Side-chain swaps in an antibody Fv against a BppU N-terminal domain-containing protein

The target is a BppU N-terminal domain-containing protein from Phycisphaerae bacterium SG8_4.

Target sequence, possibly a single domain: MFKLVTIPQLTWADTETAAQTVNLFDRGQVSQISVKVNDNTGNRTVQVTISDENAGQLYDKSLIPENAVTVYHATKDTEDFHEFVIGPGCTLKVTPSGDPGASGLEVDIVLGMEE

Starting Fv, numbered sequentially along each chain: VH: DVQLQESGPSLVKPSQTLSLTCSVTGDSITNDSWSWIRKFPGNRLEYMGYVLTDGDTRYNPSLKSRISITRDTSKNQYYLDLNSVTTEDTATYYCANADLDYWGQGTLVTVSA VL: DIVLTQSPATLSVTPGNSVSLSCRASQSINNDLHWYQQKSHESPRLLIKYASTRVSGIPSRFSGSGSGTDFTLSINSVETEDFGMYFCQQVRTTHYTFGGGTKLEIK

Predicted complex (target, then binder):
Amino acid sequence: MFKLVTIPQLTWADTETAAQTVNLFDRGQVSQISVKVNDNTGNRTVQVTISDENAGQLYDKSLIPENAVTVYHATKDTEDFHEFVIGPGCTLKVTPSGDPGASGLEVDIVLGMEE
Amino acid sequence: DVQLQESGPSLVKPSQTLSLTCSVTGDSITNDSWSWIRKFPGNRLEYMGYVLTDGDTRYNPSLKSRISITRDTSKNQYYLDLNSVTTEDTATYYCANADLDYWGQGTLVTVSA
Amino acid sequence: DIVLTQSPATLSVTPGNSVSLSCRASQSINNDLHWYQQKSHESPRLLIKYASTRVSGIPSRFSGSGSGTDFTLSINSVETEDFGMYFCQQVRTTHYTFGGGTKLEIK
Repeated sequence: MFKLVTIPQLTWADTETAAQTVNLFDRGQVSQISVKVNDNTGNRTVQVTISDENAGQLYDKSLIPENAVTVYHATKDTEDFHEFVIGPGCTLKVTPSGDPGASGLEVDIVLGMEE
Repeated sequence: DVQLQESGPSLVKPSQTLSLTCSVTGDSITNDSWSWIRKFPGNRLEYMGYVLTDGDTRYNPSLKSRISITRDTSKNQYYLDLNSVTTEDTATYYCANADLDYWGQGTLVTVSA
Repeated sequence: DIVLTQSPATLSVTPGNSVSLSCRASQSINNDLHWYQQKSHESPRLLIKYASTRVSGIPSRFSGSGSGTDFTLSINSVETEDFGMYFCQQVRTTHYTFGGGTKLEIK
């Protein structure tokens, strides 16, 4: 059964650049990742990584566009994103490319997965 | 305004390490991500890699074990080290931020016996 | 690696005429493509982000279009200051790549 798992919005204030990490508790095979980045004063992009405590890095995408909603789909033939399984012990980390400025940075992530 | 300036040798011998410095003024390097790009004779551009705000790095696979990008936040500088150079590494080297809004002037490095 | 093929390699134009520069990607990159201009003895200058978004301060005679694999930079009524190299760059994958460039020169 396909489901969407919404990550609570991550925010950074002016001058904040530190990565933020979220624990993942939902189980499933991830086939779609949606990343929304606000129109921020600094024009900053974000890096998203997903890691498992045992298997290591499962997903790594850098410089995801600001002022956009970008949807990444796993396909059999894609070289950069293959389906992977998550569950407890996995983390999602978001790292800004730099200082977002006065507007701050707002990142919304949705995982599309099969249970 | 953020400004970037490359510095380092203009001539390097084959098999040596090419080491360049980018000096950043107008902002702290911890507030941005920083990259190195090179332009070969014949105008081909190659993205070499970058360092993120948390110090994590990403490198061009073609350069993988030869390249290192590091930073020194106390000097507001970041660095390129390219090991085991050959004449094919002759290029103009640019430092730039991750958004590529701020570029250095570029520095020509020639690799020659 | 995603290969970007720019055409033509050289484009000769009389000022006042309009031109289109092509960039083709070896696989779909959606709209994750940037365009740069580099004049002689200068650093590259970002013109267009994400296929069609003109950077602040770039003249309106520059425009970008396309998605997927086929992208175009258009310059309406070329001015003498526009001559130089033009590069496309994909930002879809963590391994960024540039096209081979198009030289825009006076006819």

All structures and binding outcomes here are computed predictions, and none has been measured.

The first candidate combines heavy-chain N31S + D99Y with light-chain V55E. In the starting template, heavy-chain N31 rests on target D99 with a backbone hydrogen bond, heavy-chain D99 forms a salt bridge with target R44, and light-chain V55 has no stable contact. It comes out behind in the prediction, with no reliable binding pose. Losing the salt bridge may matter, but the three swaps can't be separated.

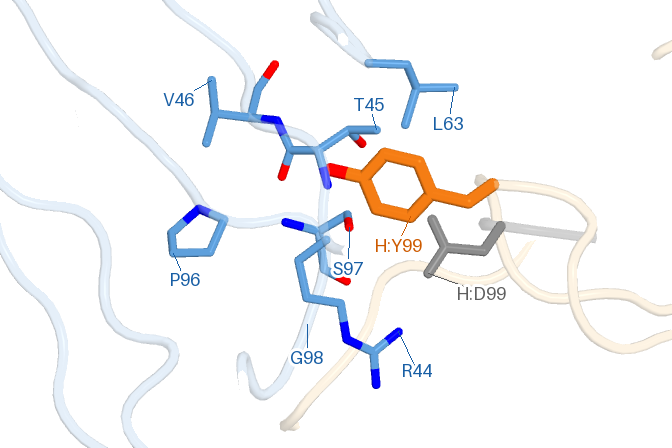
Heavy-chain D99Y overlaid on the template's pose near target R44, T45 and S97, with the old side chain gray, the new one orange and target residues blue. The close-ups each come from a single predicted structure, whose polar contacts are dashed; some don't hold up in repeat predictions, and the text doesn't count them.

Heavy-chain D99S changes only that CDR-H3 partner of target R44. The prediction puts it behind, and its placement is uncertain. Serine is uncharged and probably too short to make up for the salt bridge with other bonds.

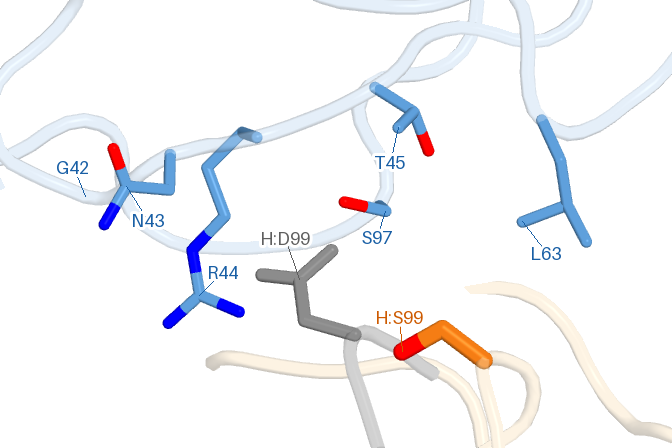
Heavy-chain D99S beside target R44, T45 and S97.

Next is heavy-chain D32Y + D54P with light-chain Y50F. The aspartates pair with target R44 and K93 respectively, and the tyrosine lies against target P65. This one also falls behind, without a convincing pose. Removing two salt bridges is a plausible cause, though proline could also distort CDR-H2.

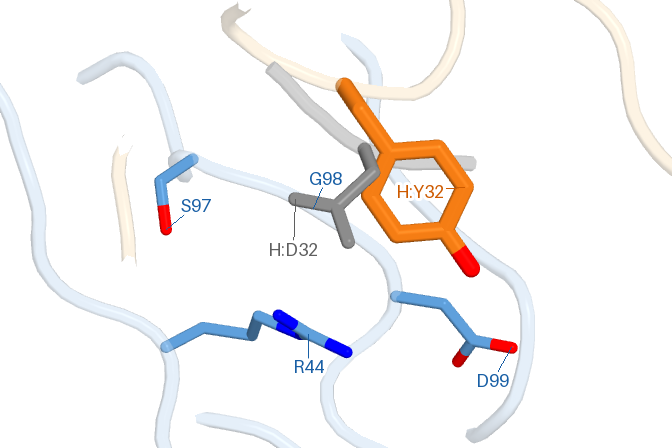
Heavy-chain D32Y with target R44, S97, G98 and D99.

Heavy-chain N31D + S33V comes with light-chain T93N. The original residues touch target D99, S97 and D80 respectively, with the serine hydrogen-bonding to the target backbone. The candidate trails the template and can't be placed reliably. An acid beside target D99 and a lost hydroxyl are both suspects, but neither is isolated.

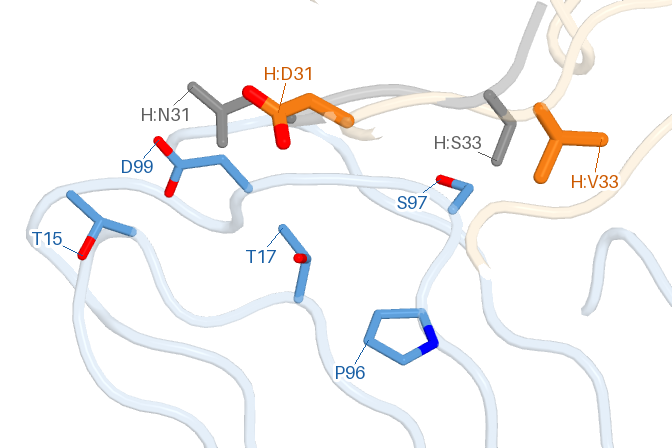
Heavy-chain N31D + S33V near target T17, S97 and D99.

Heavy-chain D99R reverses the charge of the residue paired with target R44. It comes out behind, and the model settles on no trustworthy pose. Two arginines facing each other would be expected to repel.

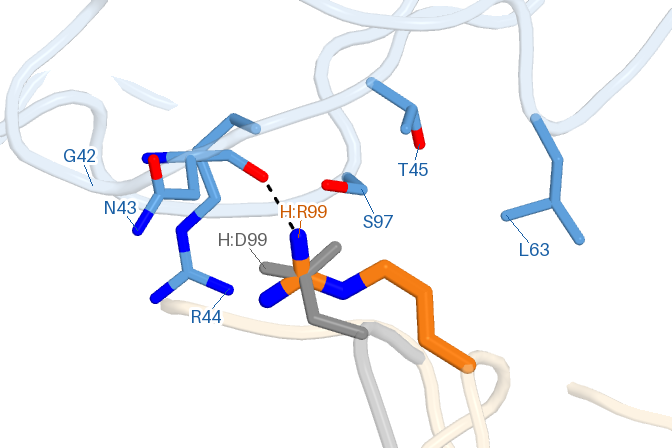
Heavy-chain D99R with target N43, R44 and T45.

Heavy-chain S33L replaces the CDR-H1 serine that sits against target S97 and bonds to its backbone. The template stays ahead, and the candidate's docking is unresolved. Leucine has no hydroxyl, and its bulk likely crowds a close approach between backbones.

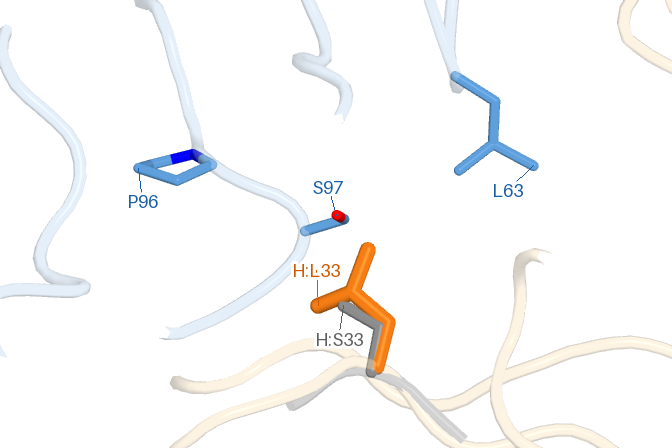
Heavy-chain S33L overlaid on the template's pose near target L63, P96 and S97.

Heavy-chain D99N turns the acid facing target R44 into an amide of similar size. It lands behind in the prediction, again with no dependable pose. Asparagine presumably gives up the salt bridge without gaining the reach to find other partners.

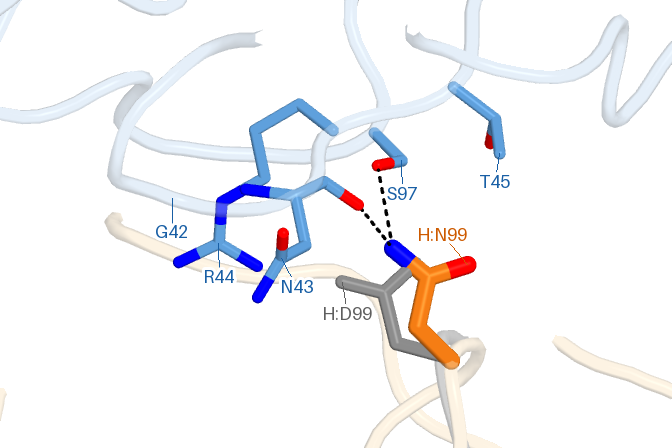
Heavy-chain D99N beside target R44, T45 and S97.

Heavy-chain R58Y replaces a CDR-H2 arginine that forms a salt bridge with target D60. The candidate comes out behind, its orientation on the target unclear. A neutral ring probably can't stand in for a long, positive side chain at this acidic spot.

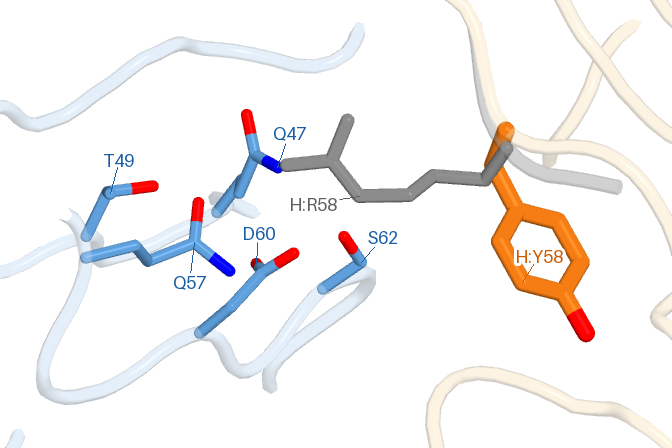
Heavy-chain R58Y with target Q47, T49 and D60.

Heavy-chain D54V changes the aspartate paired with target K93. The prediction places it behind and offers no credible pose. Valine can neither balance the lysine's charge nor hydrogen-bond to it, which likely explains the drop.

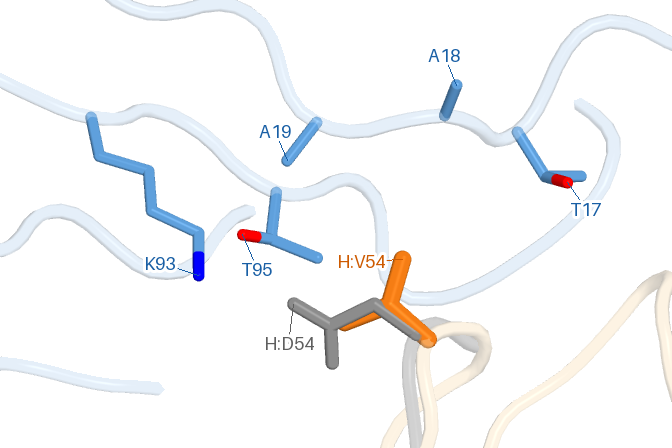
Heavy-chain D54V overlaid on the template's pose near target T17, K93 and T95.

Light-chain R92D swaps a CDR-L3 arginine that leans on target Y72 and hydrogen-bonds through its backbone to target K61. This candidate comes out far ahead in the prediction and becomes the template. The new aspartate's contacts don't explain why, since it sits near the like-charged target D80.

The gains appear elsewhere: heavy-chain Y50 and R58 hydrogen-bond to target Q47, and heavy-chain D56 adds a salt bridge to target K93. Some contacts go, including the salt bridge from light-chain K49 to target E66. Perhaps removing a positive charge near target K61 lets the whole Fv settle differently.

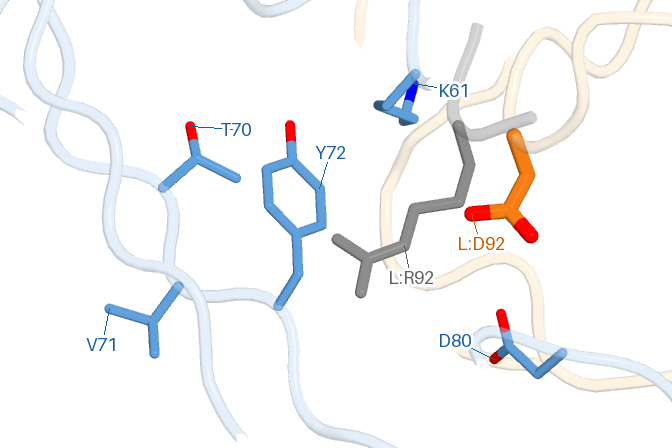
Light-chain R92D among target K61, Y72 and D80.

Heavy-chain D99Q is made on this new template, where the aspartate hydrogen-bonds to target T45 and S97 instead of pairing with target R44. It comes out ahead and is carried forward. Glutamine keeps both bonds, adds one to the backbone of target T45, and nestles against target T45, L63 and S97. Light-chain Y96 also takes over from heavy-chain Y50 in bonding to target S62.

Glutamine plausibly offers more reach than serine or asparagine, without tyrosine's bulk or arginine's charge. Those four were tried on the starting template, however, so the comparison is imperfect.

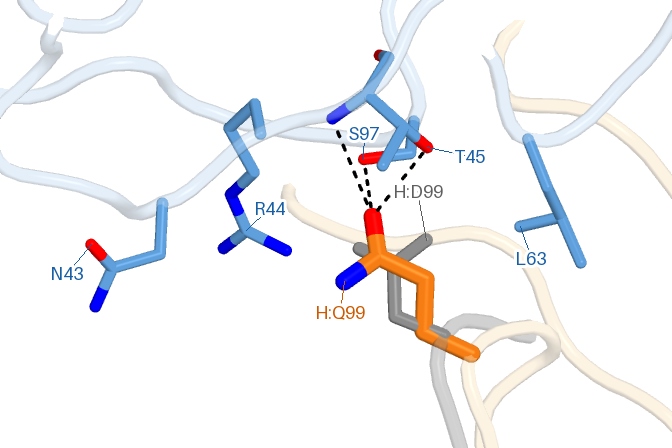
Heavy-chain D99Q with target T45, L63 and S97.

Light-chain D92Y replaces the aspartate lying near target D80. It comes out about level, so the template is unchanged. Tyrosine rests on target D80 and hydrogen-bonds to it, and light-chain I2 and Q27 pick up contacts around target E79, while light-chain T93 loses its contact with target D80. Since aspartate and tyrosine fare alike, the earlier gain probably owes more to removing arginine than to adding an acid.

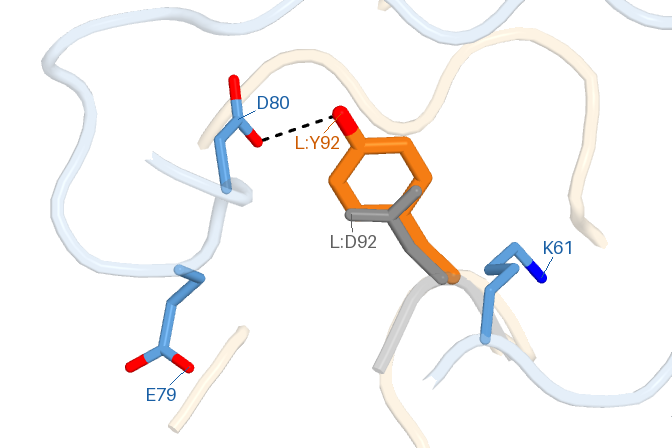
Light-chain D92Y beside target K61, E79 and D80.

Heavy-chain N31G removes a side chain that lies against target D99, at a position whose backbone now bonds to target R44 and D99. The prediction is essentially a tie, and the template stays. Both backbone bonds survive, suggesting that the main chain does the useful work here.

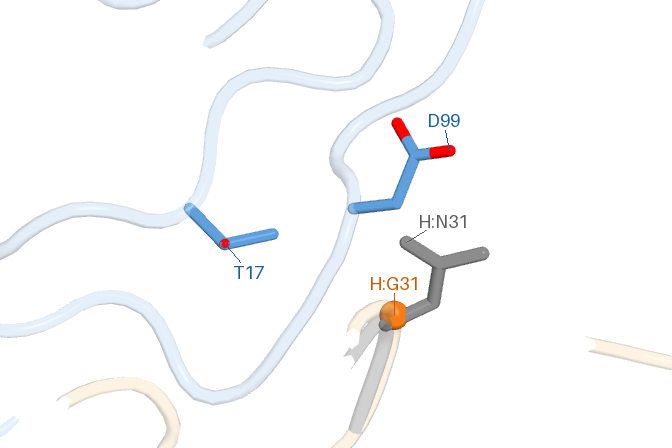
Heavy-chain N31G near target T17 and D99.

Heavy-chain Y50L is paired with light-chain N30R + T94P. The tyrosine both bonds to and rests on target Q47, the asparagine only grazes target Y72, and the threonine touches target D60. This candidate comes out far behind. The new arginine lies against target Y72 and forms a salt bridge with target D80, and light-chain D92 gains one with target K61. But the leucine and proline make no lasting contact, heavy-chain Q99 loses its bonds to target T45, and heavy-chain L52 leaves target T95. The losses apparently outweigh the new charge pairs, though no single swap can be blamed.

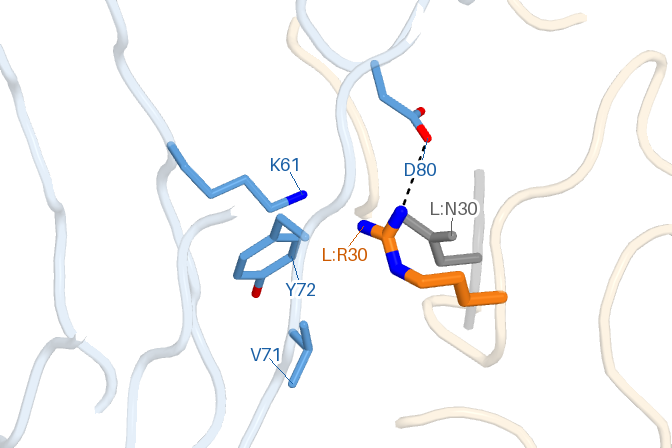
Light-chain N30R with target K61, Y72 and D80.

Another candidate joins heavy-chain N31G + A98L with light-chain D92Y. In the template, the asparagine contacts target R44 and D99, the alanine has no consistent partner, and the aspartate is near target D80. The combination comes out ahead and becomes the template. Glycine keeps the backbone bonds, tyrosine again engages target D80, and leucine reaches target L63.

The other two swaps each tied when made alone, so the new hydrophobic contact between leucines is a reasonable explanation. Heavy-chain A98L is never tested by itself, though, and the gain may need the combination.

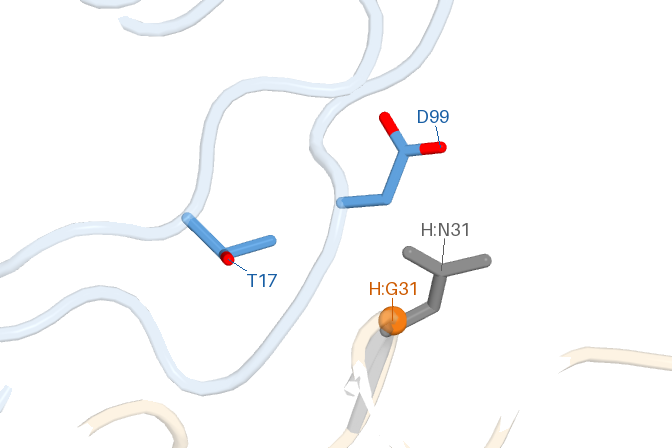
Heavy-chain N31G with target T17 and D99.

Heavy-chain L52F enlarges a CDR-H2 residue that fits against target Q47 and T95. It comes out behind in the prediction. Phenylalanine keeps target Q47 but loses target T95, and heavy-chain Y50 shifts from target Q47 to target S62. The rigid ring seems to fit these strand residues less well and to disturb its neighbor.

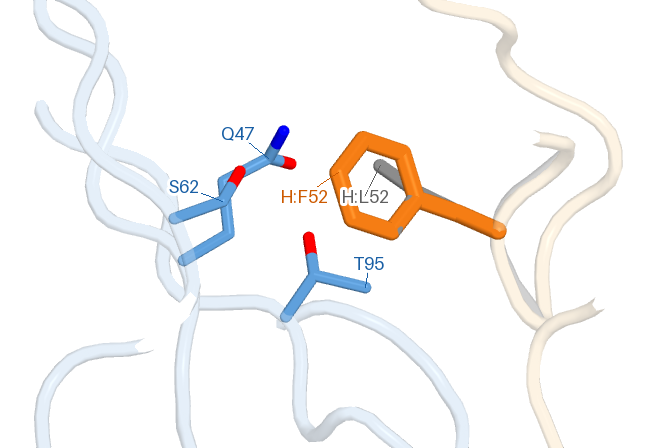
Heavy-chain L52F among target Q47, S62 and T95.

The best design overall carries heavy-chain N31G + A98L + D99Q and light-chain R92Y, the latter reached by way of aspartate. It comes out far ahead of the start in the prediction, with a confidently modelled interface.

Its sequence is: VH: DVQLQESGPSLVKPSQTLSLTCSVTGDSITGDSWSWIRKFPGNRLEYMGYVLTDGDTRYNPSLKSRISITRDTSKNQYYLDLNSVTTEDTATYYCANLQLDYWGQGTLVTVSA VL: DIVLTQSPATLSVTPGNSVSLSCRASQSINNDLHWYQQKSHESPRLLIKYASTRVSGIPSRFSGSGSGTDFTLSINSVETEDFGMYFCQQVYTTHYTFGGGTKLEIK

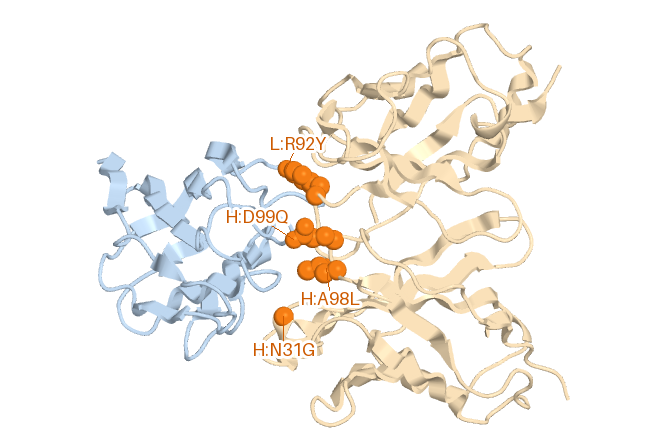
The whole final complex, with the target pale blue, the binder pale orange and side chains that differ from the start shown as orange spheres.

For this target, the predictions favor a mostly polar interface with matched charges. Keep acids at heavy-chain 32, facing target R44, and at heavy-chain 54 and 56, facing target K93. Keep heavy-chain R58 opposite target D60 and light-chain D32 opposite target K61. Of these, only heavy-chain 54 and 58 were tested singly. Along target S97 to D99, CDR-H1 binds largely through backbone bonds, so glycine is enough at heavy-chain 31 and a small serine suits heavy-chain 33.

The predictions also favor glutamine at heavy-chain 99 for target T45 and S97, and tyrosine and leucine at heavy-chain 50 and 52 for target Q47 and T95. Target L63 offers a hydrophobic patch, met by heavy-chain L98 and light-chain V91 and Y96. Light-chain 92, near target D80, takes either tyrosine or aspartate. They argue against arginine at light-chain 92 or heavy-chain 99, leucine at heavy-chain 33, phenylalanine at heavy-chain 52, and trading the CDR-H2 salt bridges for uncharged side chains.